# Mutating a minibinder against a DUF4242 protein

Our target was the DUF4242 domain-containing protein from Dethiobacter alkaliphilus.

Target sequence: MPLFLIKRNFGKITDEQLGSKASTSKKVCSAMPGVTWVRSYLSLENDEKVTYCIYEAPDADTVAKQAKDAGLPADEVIPLEAEIDPDTVQ

Starting binder: NNLEGLSPKERARELLEDRISTLREGAKEAPVSEEKREEFFRILDRGREELNRALDEIDDDEKEVRNVHNNYDSDLVGAYYDLRELAKQ

The two are predicted to dock like this:
Amino acid sequence: MPLFLIKRNFGKITDEQLGSKASTSKKVCSAMPGVTWVRSYLSLENDEKVTYCIYEAPDADTVAKQAKDAGLPADEVIPLEAEIDPDTVQ
Amino acid sequence: NNLEGLSPKERARELLEDRISTLREGAKEAPVSEEKREEFFRILDRGREELNRALDEIDDDEKEVRNVHNNYDSDLVGAYYDLRELAKQ
Repeated sequence: MPLFLIKRNFGKITDEQLGSKASTSKKVCSAMPGVTWVRSYLSLENDEKVTYCIYEAPDADTVAKQAKDAGLPADEVIPLEAEIDPDTVQ
Repeated sequence: NNLEGLSPKERARELLEDRISTLREGAKEAPVSEEKREEFFRILDRGREELNRALDEIDDDEKEVRNVHNNYDSDLVGAYYDLRELAKQ
């Protein structure tokens, strides 16, 4: 299952506005076969809200379509080759 | 060519009109009451007016305009999916 990291700079929106966008993103993902929102991490970078989102999707074009359909920025879309788990590291 | 050479604000307005057209067509086919459908059409019309007003208040800066546009765009999409959720009952 391909994984992607998406960087999204929302600018200086409120926590409430970010929550509304997350709700819309969840609804859009529910309507897209093969797309799963795994989790997101919020960073505050120069007072701007920036998220780093992990998605499962068949390809980068599908990730871009999800962002467009949900009205979300997708400033970077990075395919992730593998997961490195501390529990499996010797 | 429709979006080439457009300023950030011009592009944002065109993208919102494209979104509204798409959502209006989807709502026409939703199995909901005419009252709910008409309420949704009013949400679309208000969203257009509010985006245009918000754009008039900022500089024509690509990042700032993008974030304003995305804010209104995602709200309309959210409202549309709320309408479709009612249709599943």

Every structure and binding outcome here was computed rather than measured.

## R19W and R66D

We began with R19W and R66D. Predicted affinity fell sharply. Binder R19, on helix 1, had hydrogen-bonded to the backbone of target K68. Binder R66, on helix 3, had bonded to the target's N9 backbone and formed a salt bridge with its D75. The mutant had no reliable placement, and neither mutation could be blamed alone.

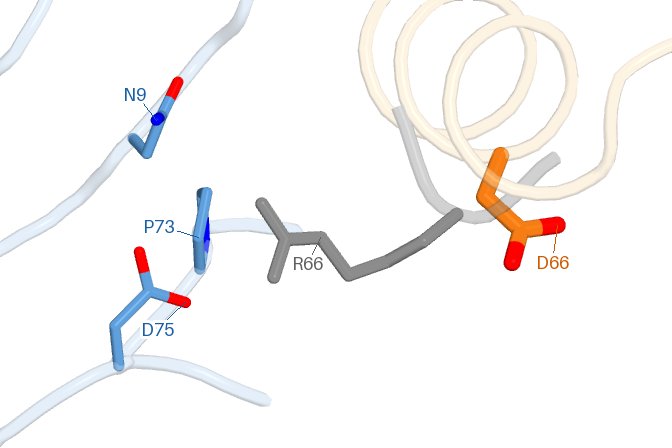
R66D near target N9, P73 and D75, with the old side chain gray, the new orange and target residues blue. In every panel, a dashed line is a polar contact in that particular model; the description keeps to bonds found in a majority of the models.

## Y81E and D82Y

Y81E and D82Y left us a much weaker predicted binder, with no trustworthy pose. On binder helix 3, Y81 had rested against target K27, V28 and A31, while D82 paired with K27's charge. Removing both aromatic packing and a salt bridge plausibly explained the decline.

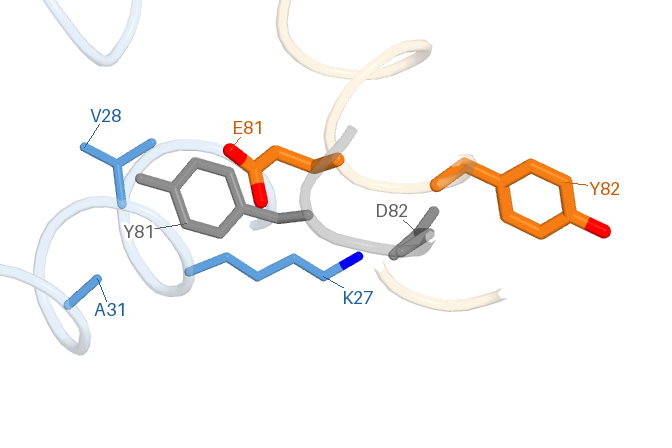
Y81E and D82Y beside target K27, V28 and A31.

## R66E

With R66E, recognition was predicted to continue about unaltered. The glutamate lost arginine's contacts and faced the like charge of target D75. But binder K63 left target E48 to take over the N9 and D75 interactions, which may have compensated. We kept the starting design.

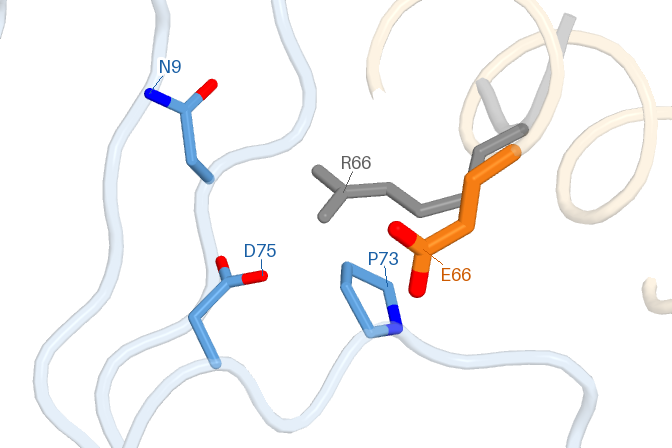
R66E near target N9, P73 and D75.

## N70H and S74T

Next came N70H and S74T. Predicted affinity improved, and this mutant became the current lead. Both helix 3 positions already touched target K21 and G71. Histidine added packing against target L72 and P73, threonine's extra methyl probably helped it nestle against target K21 and T24, and each gained a hydrogen bond to the G71 backbone. We could not divide the credit.

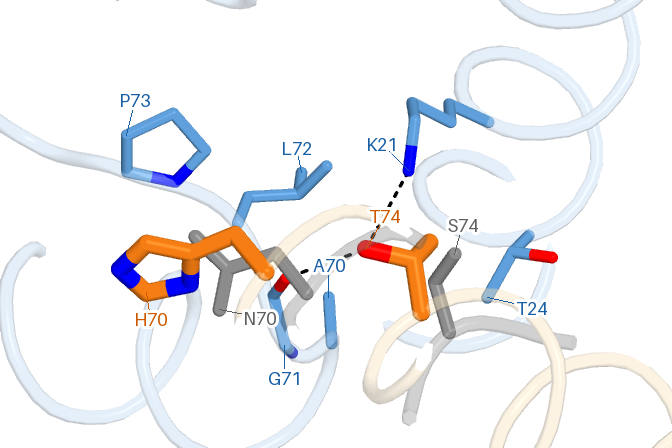
N70H and S74T among target K21, T24, G71, L72 and P73.

## R66K

R66K gave us a stronger predicted binder and was carried forward. Yet lysine gave up arginine's bonds to target N9 and D75 without finding a lasting partner, and binder T74 lost its hydrogen bond to target K21. The contacts did not explain this gain.

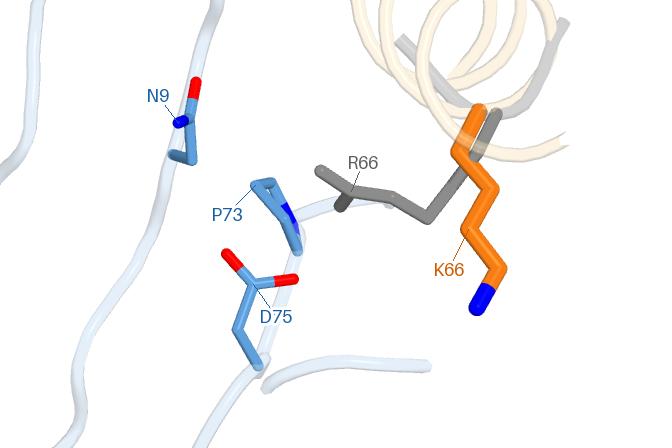
R66K near target N9, P73 and D75.

## R19K, N71H and V77K

With R19K, N71H and V77K, modelled recognition deteriorated badly, leaving no dependable pose. In the current lead, R19 bonded to target K68, N71 bonded to target K21, and V77 lay against target T24 and A70. Putting a charge in valine's snug site may have hurt, though either other mutation could have too.

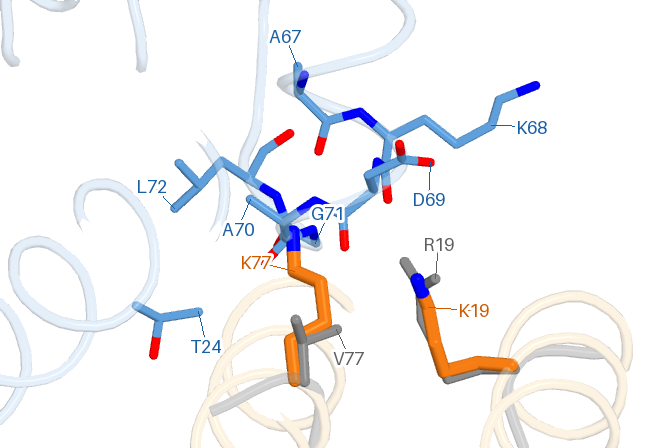
V77K and R19K, overlaid on the earlier pose, near target T24, K68 and A70.

## H70I and Y81I

Then came H70I and Y81I. Predicted affinity dropped steeply, and the placement became uncertain. Binder H70 had bonded to the target's G71 backbone and touched its L72 and P73; binder Y81 had covered target K27 and V28. Isoleucine offered neither a flat ring nor a side-chain hydrogen bond, a possible reason.

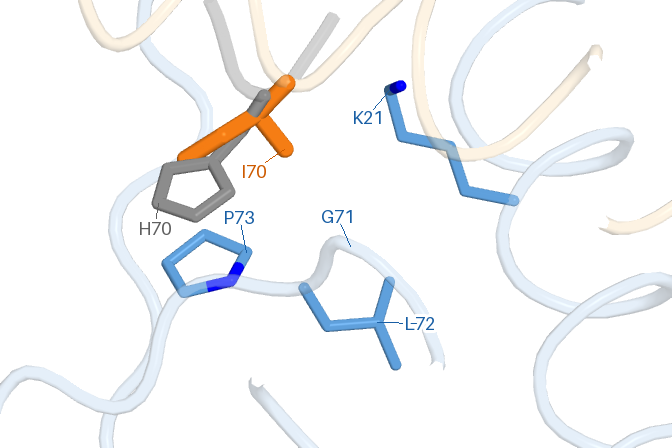
H70I beside target K21, G71, L72 and P73.

## R19H, H70M and G78D

R19H, H70M and G78D produced a far weaker predicted binder that could not be placed reliably. The side chains bonding to the target backbone at K68 and G71 were both replaced, while a glycine that grazed target T24 became a larger, charged residue. Any of these might have contributed.

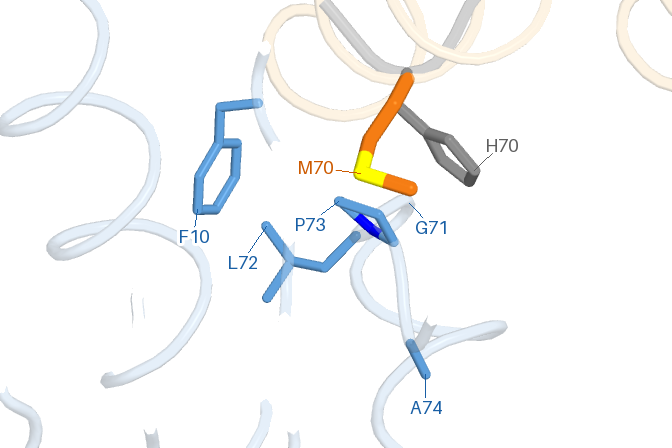
H70M, overlaid on the earlier pose, near target F10, G71, L72 and P73.

## D82E

With D82E, predicted recognition stayed about the same, and the current lead stood. Aspartate had formed a salt bridge with target K27, whereas the longer glutamate hardly met it. That bridge apparently contributed little.

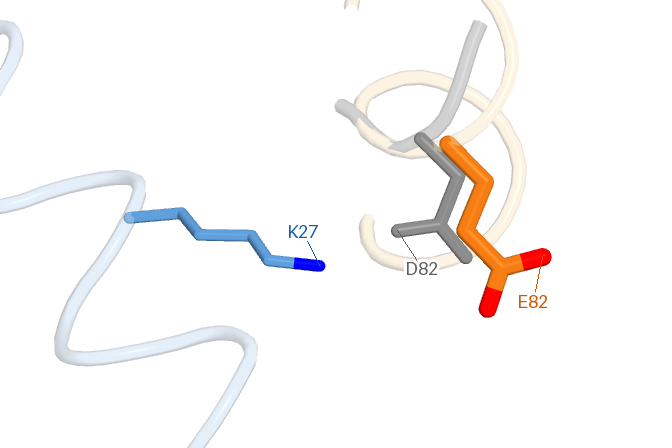
D82E beside target K27.

## R19N, V32D and K63L

The next mutant carried R19N, V32D and K63L. Computed affinity worsened greatly, with no credible pose. Binder V32, in a loop, had no regular target contact. Suspicion therefore fell on losing arginine's reach to target K68 and lysine's salt bridge to target E48, although neither was isolated.

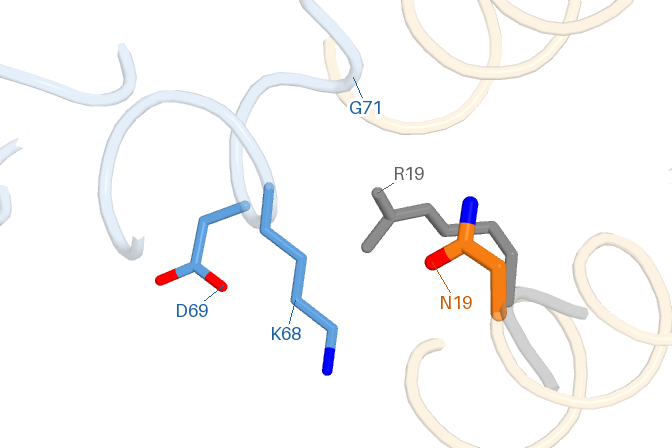
R19N near target K68, D69 and G71.

## D73E

D73E alone made a much weaker predicted binder. Both acids, on helix 3, leaned against target G71. Elsewhere, binder N71 lost its backbone hydrogen bond to target K21, while binder K66, T74 and D75 gained polar contacts with target D75, T24 and S20, respectively. Those exchanges did not readily explain so large a loss from one extra methylene.

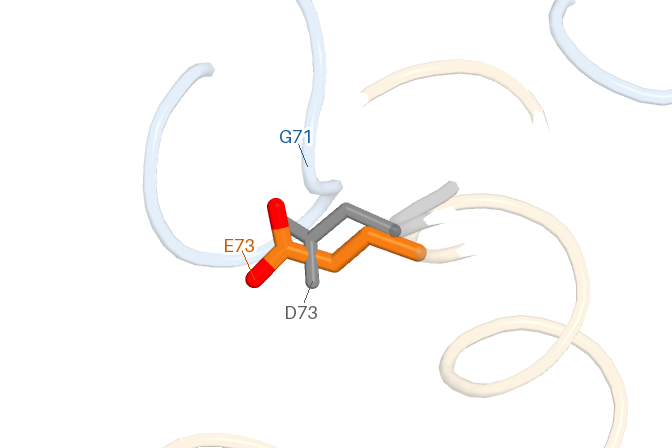
D73E beside target G71.

## S7L, N67L and D82E

With S7L, N67L and D82E, recognition was predicted to improve, and all three entered the current lead. On helix 3, N67 had only skimmed target N9, F10, G11 and E48; leucine settled against the first three. Binder loop position 7 made no lasting target contact either way, and D82E, again giving up its bridge to target K27, had been neutral alone. Leucine's nonpolar packing at 67 was a plausible explanation, but was never tested separately.

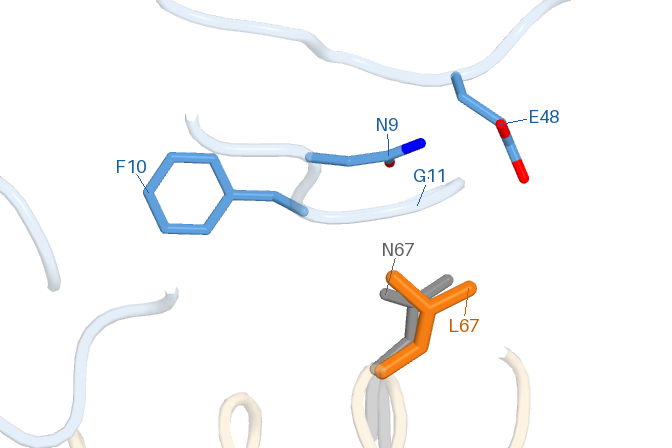
N67L beside target N9, F10, G11 and E48.

## D75E, V77Y and E82D

We moved on to D75E, V77Y and E82D. Predicted affinity plunged, and no convincing pose emerged. Binder D75 had only brushed target S20 and K21, and aspartate at 82 had been tolerated before. Perhaps tyrosine was too bulky for valine's place against target T24 and A70, though the combination left that open.

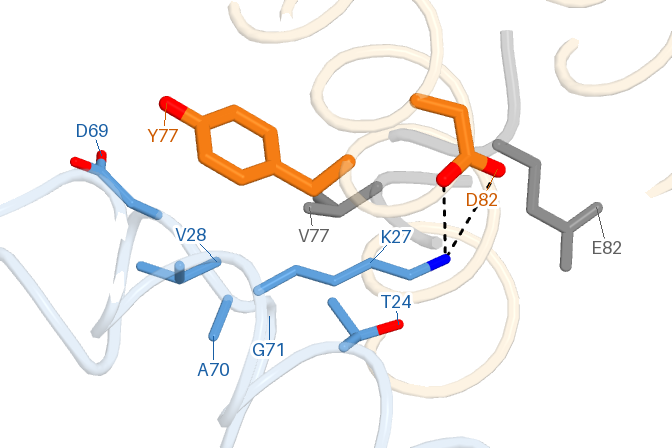
V77Y and E82D near target T24, K27, V28 and A70.

## T74D

T74D left a far weaker predicted binder, without a reliable placement. Threonine had fitted against target K21 and T24 and hydrogen-bonded to the target's G71 backbone. Aspartate lacked both its methyl and its hydroxyl, and probably brought charge into a tight space.

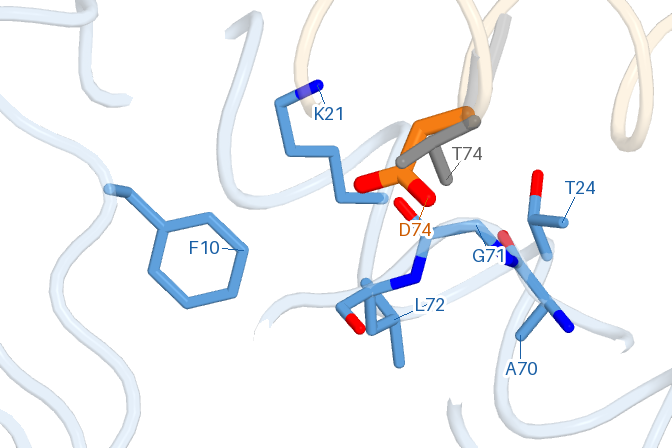
T74D, overlaid on the earlier pose, among target K21, T24, A70 and G71.

## K63F

With K63F, modelled recognition deteriorated. This helix 3 position traded its salt bridge with target E48 for packing against target N9, while binder E4 picked up contacts with target P73 and A74. The new contacts apparently did not repay the lost charge pairing.

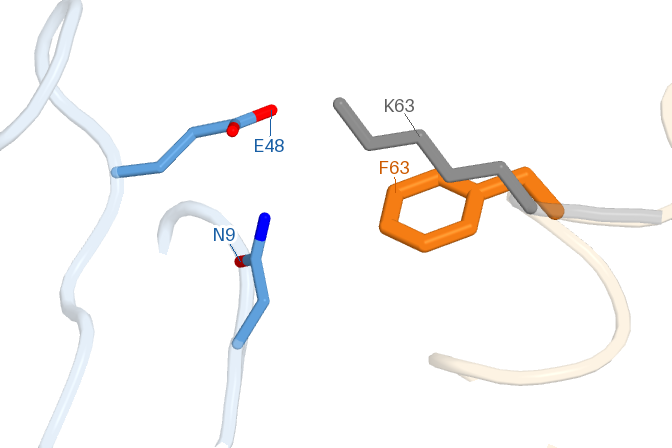
K63F near target N9 and E48.

## H70Q, V77I and Y81L

Next were H70Q, V77I and Y81L. Predicted affinity fell heavily, and the pose was unresolved. The binder lost the rings facing target G71 to P73 and target K27 and V28, while gaining bulk beside target T24 and A70. A poorer fit was plausible, but we could not say where.

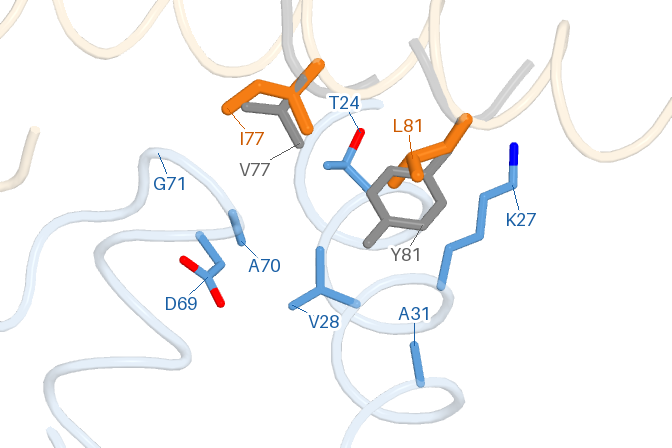
V77I and Y81L near target T24, K27, V28 and A70.

## R19E and N71W

R19E and N71W yielded a much weaker predicted binder with no dependable pose. Glutamate could not donate arginine's hydrogen bond to the target's K68 backbone, and a bulky tryptophan replaced the small amide bonded to target K21. Either could have been costly.

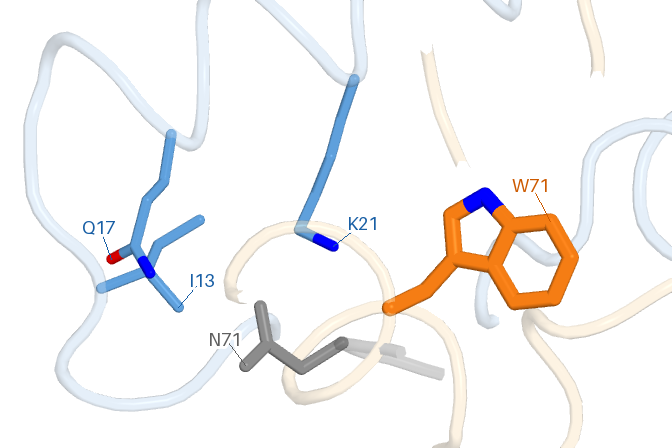
N71W, overlaid on the earlier pose, near target I13, Q17 and K21.

## L67F and G78D

With L67F and G78D, predicted recognition deteriorated severely. Aspartate gained a hydrogen bond to target T24, which glycine had scarcely reached, but the binder shifted. Phenylalanine kept none of leucine's packing against target N9, F10 and G11, and binder N71 lost its bonds to target K21. Added bulk at either site may have displaced the helix.

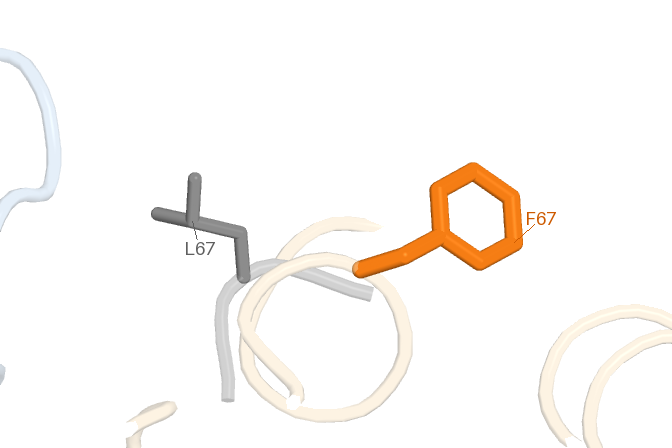
L67F, with the old binder overlaid on the new pose.

## What the predictions favored

The best design carried S7L, R66K, N67L, N70H, S74T and D82E. It had a confidently modelled interface and was predicted to bind far better than the start.

Final sequence: NNLEGLLPKERARELLEDRISTLREGAKEAPVSEEKREEFFRILDRGREELNRALDEIDDDEKEVKLVHHNYDTDLVGAYYELRELAKQ

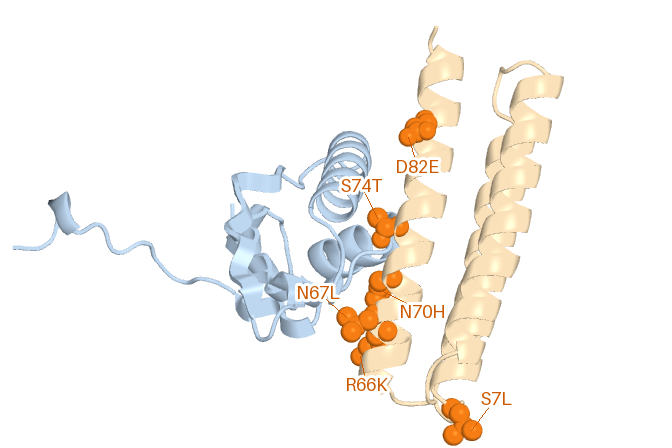
The final complex, with the target pale blue, the binder pale orange and mutated side chains as orange spheres.

So what did this target want? The predictions favored a closely fitting helix 3: leucine at 67 against target N9 to G11, with histidine at 70 and threonine at 74 combining packing with hydrogen bonds to the target's G71 backbone. The best binder also kept a small amide at 71 for target K21, the shorter acid at 73, compact valine at 77 and an aromatic ring at 81 over target K27 and V28. Lysine at 63 paired with target E48, and arginine at 19 reached the target's K68 backbone. Evidence for positions 19, 67, 70, 71, 77 and 81 came only from combined mutations.

Salt bridges from binder positions 66 and 82 appeared dispensable. The predictions argued against aspartate at 74, glutamate at 73 and phenylalanine at 63 and, less certainly, against extra bulk or charge at 77 and 78.